# Varying a nanobody against phosphoenolpyruvate–glycerone phosphotransferase

The target was phosphoenolpyruvate–glycerone phosphotransferase: MVGLLIVSHSRKAAEGIFELAVQMAGKDHRIVAVGGMEDGSIGTDAIRICQGIKEANDGDGVVILADLGSGILSSQVAIDLLEEDIEVVIADAPILEGAVGAAVQAAIGGTLKEVAEAAEEAKQLSKLM

The starting nanobody, numbered sequentially along its chain, was: QVQLVESGGGLVQAGGSLRLSCAASGFTSSIKIMAWFRRAPGKEREFVAAINWGSGSTLYTDSVKGRFTISRDHAKNTVSLQMNSLRPEDTAVYYCAAGTDNDARGLYGVYWGQGTRVTVSA

Modelled complex:
Amino acid sequence: MVGLLIVSHSRKAAEGIFELAVQMAGKDHRIVAVGGMEDGSIGTDAIRICQGIKEANDGDGVVILADLGSGILSSQVAIDLLEEDIEVVIADAPILEGAVGAAVQAAIGGTLKEVAEAAEEAKQLSKLM
Amino acid sequence: QVQLVESGGGLVQAGGSLRLSCAASGFTSSIKIMAWFRRAPGKEREFVAAINWGSGSTLYTDSVKGRFTISRDHAKNTVSLQMNSLRPEDTAVYYCAAGTDNDARGLYGVYWGQGTRVTVSA
């Protein structure tokens, strides 16, 4: 199963997005939330993201969704620091809508590419329809 | 938006030193992390070093630990990379990157400089 890693500057935001994504994924999900600094302050921590990638991985790769640009850069750093041979893709997507779309695609057995594409489709969706 | 300009690249013999600089302009108050990446000929871009803009905490890829030092200057909005004990395998184009967060204007993203070339001769 493709893993999902939700990266946010806010622990509460990451956990809230996690809660919504899990509603869509069912009991056997591989979703991990990484939010804030270790001390609970606002920020992103590449070491914690690296640990989260390992926790989310189930052998089929990991898709990362991040809230803001420094979370994207921290995620790129984390990928390059990985010692394990884990395939990781950062989805260019709105974090909430992308996480929900990715969770659904992973739950139905989607490939890493299909899960990342499902997340990125959220970039084009209008909420005022 | 944030604009990044690298400088300090050049040709150096193995064992030598170079200091790269990256000057940030534009909405620099949104910067939260700055980093150096490099791309060697025929290879993918790889991480070198990063610094948290607020705390000053640093991270390095293993191959440069003890040889390279990343630092920041808040007054000049500049990040620097001091590269010592250079090896031919350090030959690459070095790119500065800035990770930004939402500010009052909604600026997000990762911004990249154009790169500065470092060539280390045997």

Nothing was measured in a lab, so every structure and every effect on binding here is a model's prediction.

## CDR3 and the target around Ser70

Round 1 changed the binder's Asp101 to Glu, and the predicted verdict on binding was unfavorable. From its place in the CDR3 loop, the aspartate had hydrogen-bonded to the target's His9 and Ser70 and rested against His9 and Leu68. Glutamate kept the charge but added a methylene, which may have pushed the carboxylate beyond its partners. The variant could not be placed reliably, and the starting design remained the incumbent, the best so far.

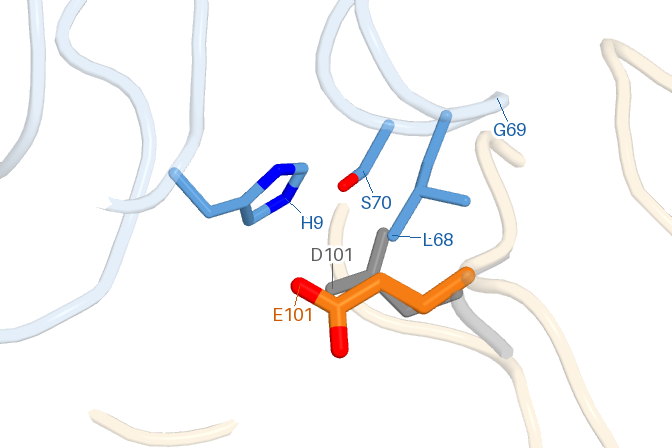
Asp101 to Glu near the target's His9, Leu68, Gly69 and Ser70, with the old side chain gray, the new one orange and target residues blue. Throughout, dashed lines are the polar contacts of just the one model drawn; the text goes by what most predictions agree on, which may be fewer bonds.

In round 2, changing the binder's Asp101 to Thr sharply reduced predicted binding. Threonine, neutral and branched close to the backbone, probably could not reproduce the carboxylate's hydrogen bonds to the target's His9 and Ser70. Its own contacts were unknown, because the modelled complex was too uncertain.

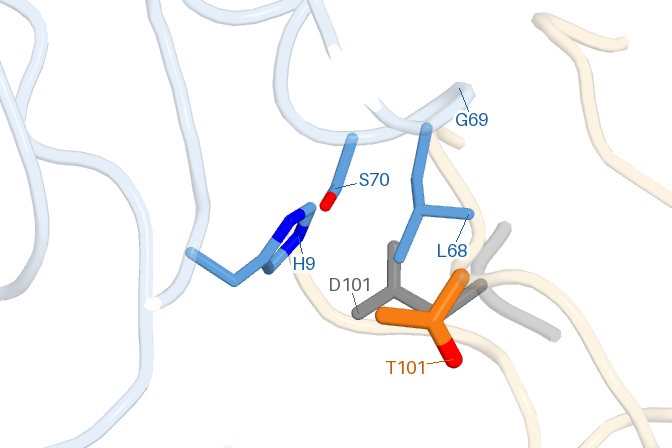
Asp101 to Thr, with the target's His9, Leu68, Gly69 and Ser70.

Once Gly99 to Ile was introduced into CDR3 in round 3, the modelled interaction weakened greatly. The glycine had only grazed the target's Gly69, Ser70 and Leu73, at the start of a helix. No dependable binding geometry emerged for the variant, but a plausible reading was that the loop ran too close to that helix to admit a branched side chain.

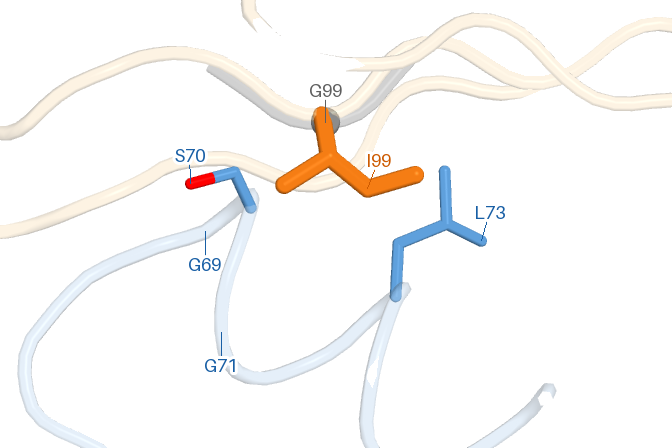
Gly99 to Ile, laid onto the earlier design's pose beside the target's Gly69, Ser70, Gly71 and Leu73.

## CDR2 and the fringe of CDR3

For round 4's substitution, Asn52 to Tyr in CDR2, the computed verdict was favorable. The asparagine had made no lasting contact with the target, whereas tyrosine hydrogen-bonded to the target's Ser74 and to the backbone of its Ala46. The long, rigid ring apparently carried a hydroxyl across a gap that asparagine could not span. This variant became the incumbent.

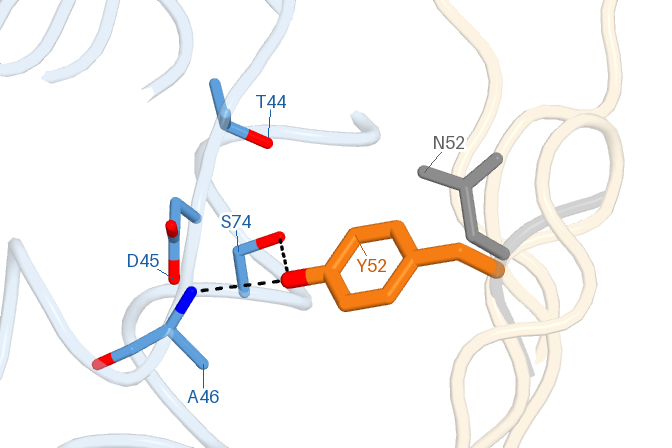
Asn52 to Tyr, with the target's Thr44, Asp45, Ala46 and Ser74.

In round 5, Gly109 to Leu in CDR3 cut predicted binding severely. The glycine had just brushed the target's Gly69, and the leucine variant gave no trustworthy arrangement on the target. Leucine's branched, oily side chain may have suited this spot poorly, but there were no new contacts from which to judge.

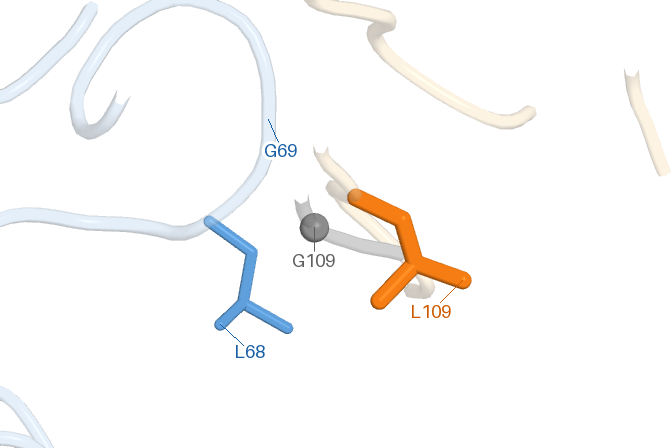
Gly109 to Leu near the target's Leu68 and Gly69.

With Asp103 to Pro introduced into CDR3 in round 6, the predicted interaction strengthened. Neither residue held a steady contact with the target in this comparison, so contacts did not explain the gain. Proline restricts the backbone and may have steadied the loop, though removing a negative charge could also have mattered. Pro103 joined Tyr52 in the incumbent.

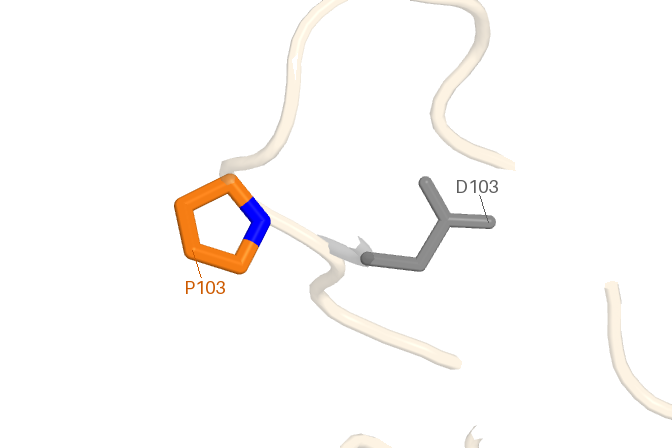
Asp103 to Pro, with the old binder laid onto the new pose and no target residue near enough to draw.

## Around the target's Ser70 and Leu73

Round 7 tried Ile33 to Thr in CDR1, and the modelled verdict went against it. Isoleucine had lain against the target's Ser70 and Leu73, while the smaller, more polar threonine kept only Leu73. Elsewhere, the binder's Tyr52 lost its hydrogen bond to the target's Ser74, and its Ala97 and Tyr108 came away from the target's Leu73 and Leu68, respectively. Ile33 therefore seemed to support the fit of its neighbors as well.

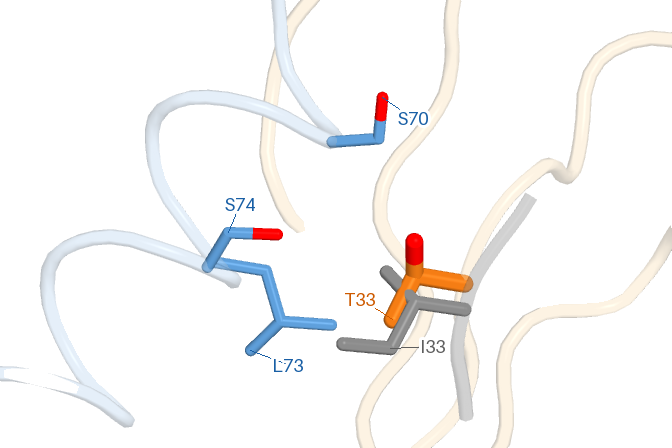
Ile33 to Thr beside the target's Ser70, Leu73 and Ser74.

In round 8, changing the binder's Asp101 to Asn lowered expected binding. The amide still hydrogen-bonded to the target's His9 and touched His9 and Leu68, but it gave up the packing and hydrogen bonds with Ser70, including the bond to its backbone. A new contact between the binder's Val110 and the target's Gly69 did not compensate. Since asparagine is nearly the same size as aspartate, the loss pointed to the charged carboxylate, whose oxygens can both accept hydrogen bonds.

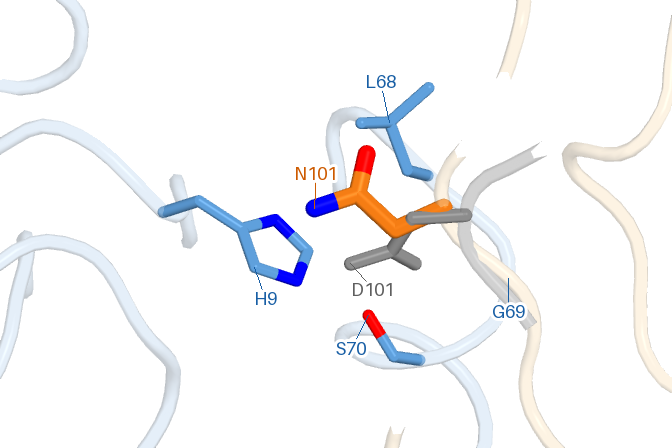
Asp101 to Asn, with the target's His9, Leu68, Gly69 and Ser70.

After Val110 to Phe was made in CDR3 in round 9, the computed interaction became far weaker. Both residues packed against the target's Ile72 and Leu73, so the contacts alone offered no explanation. The ring may simply have been too bulky for a hydrophobic patch that valine already covered.

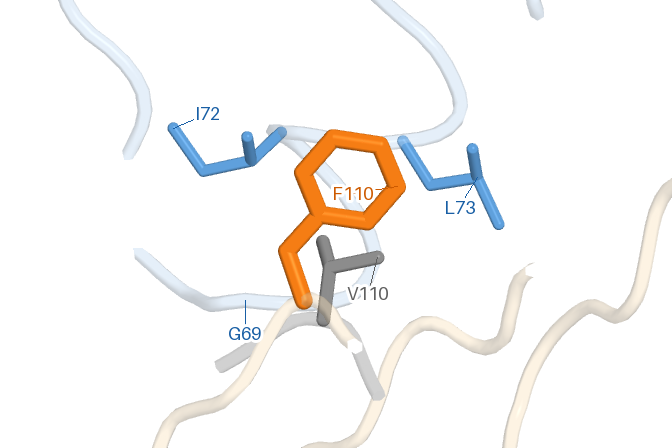
Val110 to Phe near the target's Gly69, Ile72 and Leu73.

Round 10 changed Ile33 to Tyr in CDR1, and the predicted verdict was strongly unfavorable. Tyrosine retained the contacts with the target's Ser70 and Leu73 and extended to Ser74. However, the binder's Tyr52 lost its hydrogen bond to that same serine, and its Tyr108 left the target's Leu68. The larger side chain probably intruded on space that Tyr52 needed, gaining a contact at the expense of a more useful one.

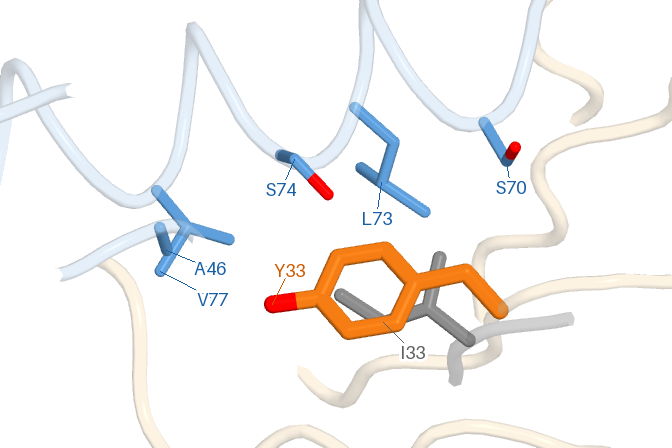
Ile33 to Tyr, with the target's Ala46, Ser70, Leu73, Ser74 and Val77.

## The flanks at the target's Gly69 and Ile47

In round 11, Gly109 to Arg in CDR3 left predicted binding about the same. Like glycine, arginine only skimmed the target's Gly69, although the binder's Tyr108 lost contact with the target's Leu68. Size alone thus could not explain the earlier leucine result, and perhaps arginine's flexible, charged chain could turn toward solvent. The incumbent kept its glycine.

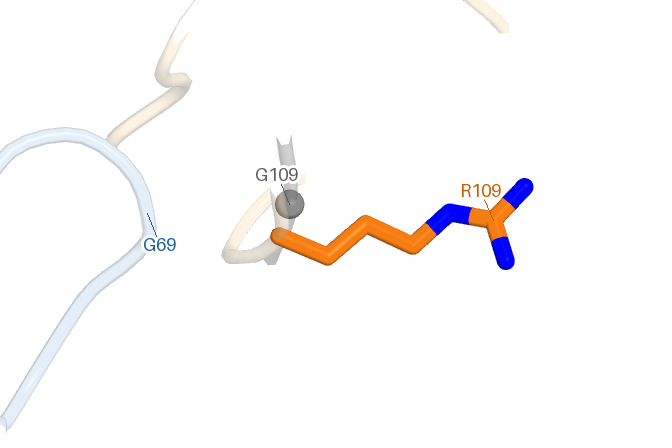
Gly109 to Arg beside the target's Gly69.

When Leu59 to Phe was introduced into CDR2 in round 12, the modelled interaction weakened. Leucine had touched the target's Ile47, and phenylalanine added Val77 and Leu81, while the binder's Thr61 gained a hydrogen bond to the target's Asp80. In exchange, the binder's framework residue Phe47 lost its contact with Leu81 and its backbone hydrogen bond to Asp80, and the binder's Tyr108 again left the target's Leu68. The new ring seemed to compete for surface that Phe47 already occupied.

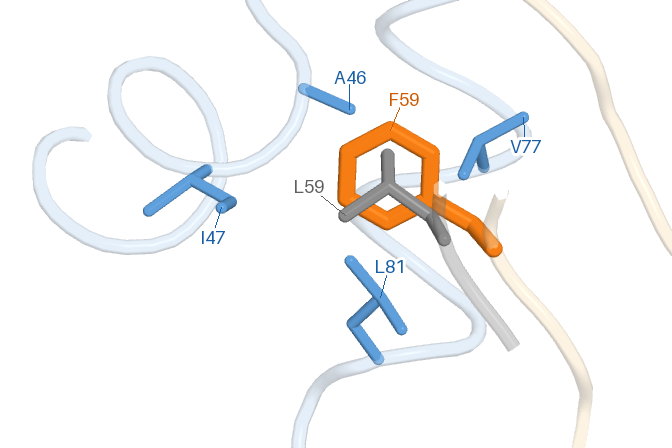
Leu59 to Phe, with the target's Ala46, Ile47, Val77 and Leu81.

For Tyr108 to Asn in CDR3, round 13 returned a favorable prediction. Tyrosine had only leaned on the target's Leu68. Asparagine preserved that contact and added a hydrogen bond to the backbone of the target's Gly69, suggesting that a short amide was better placed to meet the main chain where loop turns into helix. Asn108 was carried forward with Tyr52 and Pro103.

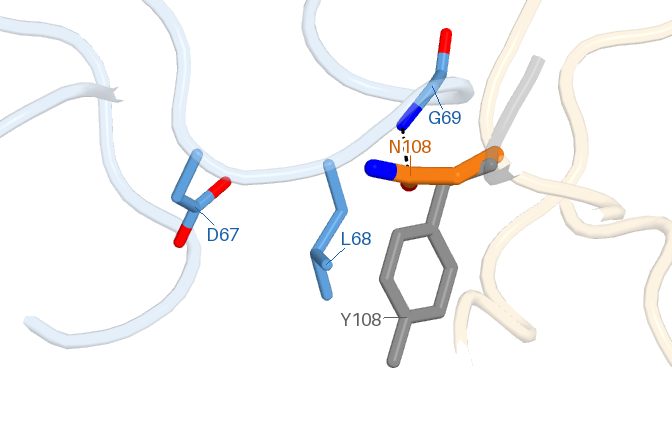
Tyr108 to Asn near the target's Asp67, Leu68 and Gly69.

## The target's helix face and the polar site by His9

In round 14, changing the binder's Val110 to Tyr greatly reduced computed binding. Tyrosine met the target's Ile72 and Leu73 just as valine had, and the binder's Asp101 even gained packing against the target's His9. Those contacts did not account for the drop, but the similar result with phenylalanine suggested that an aromatic ring was too large here, with or without a hydroxyl.

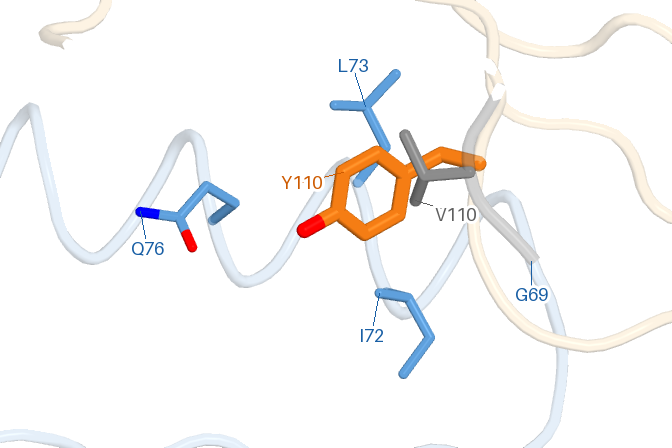
Val110 to Tyr, with the target's Gly69, Ile72, Leu73 and Gln76.

Once Asp101 to Ser entered CDR3 in round 15, the predicted interaction weakened. In this incumbent, aspartate hydrogen-bonded to the target's His9 and Ser70 and to the backbone of Gly69 and Ser70, while packing against Leu68 and Ser70. Serine retained only the Leu68 contact. The first turn of a helix exposes backbone NH groups that suit a carboxylate, and a short, neutral hydroxyl was probably a poor replacement.

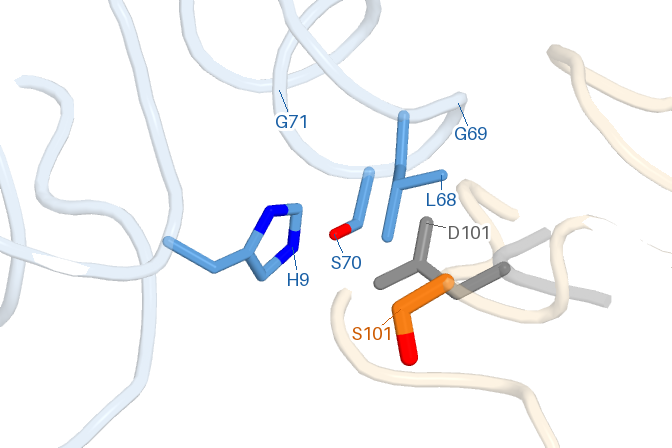
Asp101 to Ser beside the target's His9, Leu68, Gly69, Ser70 and Gly71.

Round 16 took Ala97 to Phe at the base of CDR3, and the computed verdict was heavily unfavorable. Either side chain contacted the target's Leu73, so the ring reached no new partner. Meanwhile, the binder's Asp101 lost its hydrogen bonds to the backbone of the target's Gly69 and Ser70, along with its packing against Ser70. The extra bulk likely shifted CDR3 out of its seat at the end of the helix.

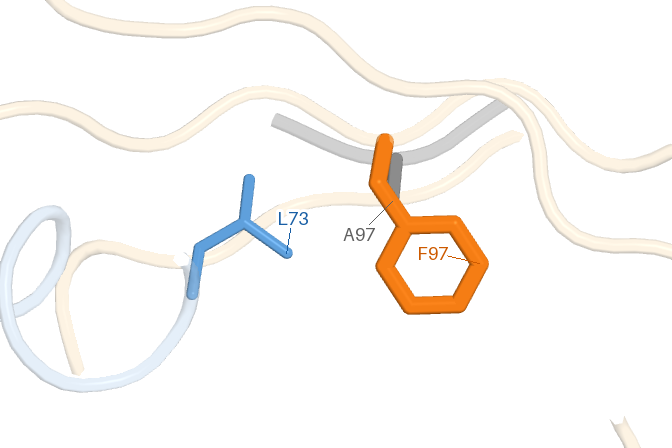
Ala97 to Phe next to the target's Leu73.

In round 17, Leu59 to Phe in CDR2, now in the binder carrying Asn108, reduced predicted binding again. As before, the ring reached beyond the target's Ile47 to Val77 and Leu81, and the binder's Phe47 lost Leu81. This time the binder's Tyr52 also lost its packing against the target's Thr44. The repeated loss at Phe47 supported the idea that the two phenylalanines crowded each other.

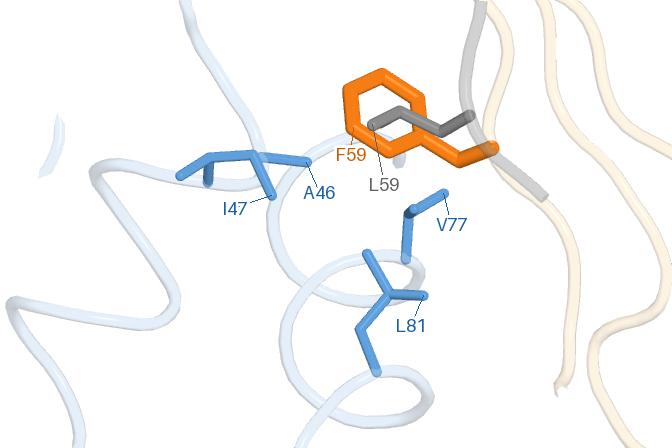
Leu59 to Phe near the target's Ala46, Ile47, Val77 and Leu81.

When round 18 introduced Asp101 to Glu into the current incumbent, the modelled interaction weakened sharply. Glutamate still hydrogen-bonded to the target's His9 and Ser70, kept the packing against Leu68 and Ser70, and added packing against His9. It lacked aspartate's bonds to the backbone of Gly69 and Ser70, however, and the binder's Pro103 lost a contact it had by then made with the target's Leu68. The longer chain could apparently reach the side chains but could not also engage the helix backbone.

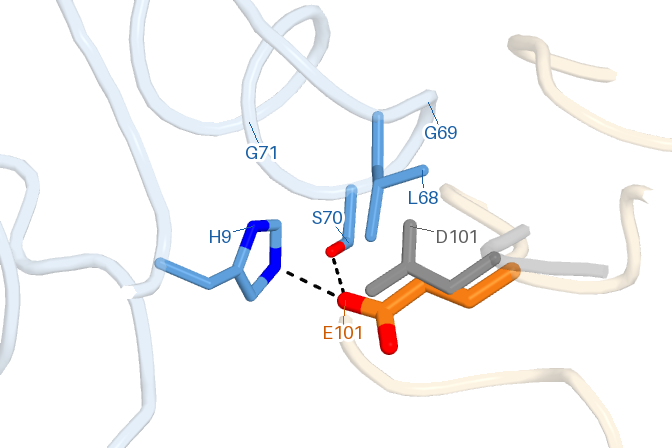
Asp101 to Glu, with the target's His9, Leu68, Gly69, Ser70 and Gly71.

## The whole interface

The best design in the series came from round 13 and combined Asn52 to Tyr, Asp103 to Pro and Tyr108 to Asn. It ranked far above the start in predicted binding, with a confidently modelled interface.

Its sequence was: QVQLVESGGGLVQAGGSLRLSCAASGFTSSIKIMAWFRRAPGKEREFVAAIYWGSGSTLYTDSVKGRFTISRDHAKNTVSLQMNSLRPEDTAVYYCAAGTDNPARGLNGVYWGQGTRVTVSA

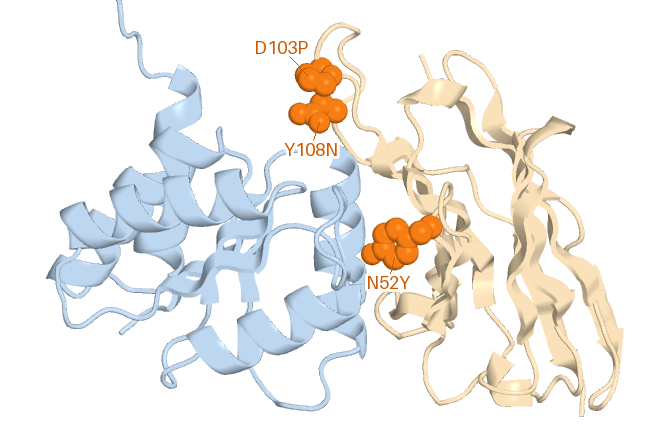
The final complex, with the target pale blue, the binder pale orange and side chains that differ from the start as orange spheres.

The predictions favored a binder that met the start of the target's Gly69 helix with precisely placed polar groups. The binder's Asp101 beat every replacement tried, apparently needing both its charge and its short reach. Beside it, Thr100 bonded backbone to backbone with the target's Gly69 and Ser70, and a small amide at binder position 108 bonded to Gly69. Proline was preferred to aspartate at binder position 103, and tyrosine at 52 bridged the target's Ala46 and Ser74.

On the hydrophobic surface, the predictions favored modest aliphatic side chains: the binder's Ile33, Ala97 and Val110 around the target's Leu73, and its Leu59 on the target's Ile47. The framework's Phe37 and Phe47, never varied, already supplied rings along the helix. The binder changes to avoid were aromatics at 33, 59, 97 or 110, threonine at 33, and branched hydrophobic residues in place of Gly99 or Gly109. Extra contact did not pay in these models when it cost a neighboring residue its own hold on the target.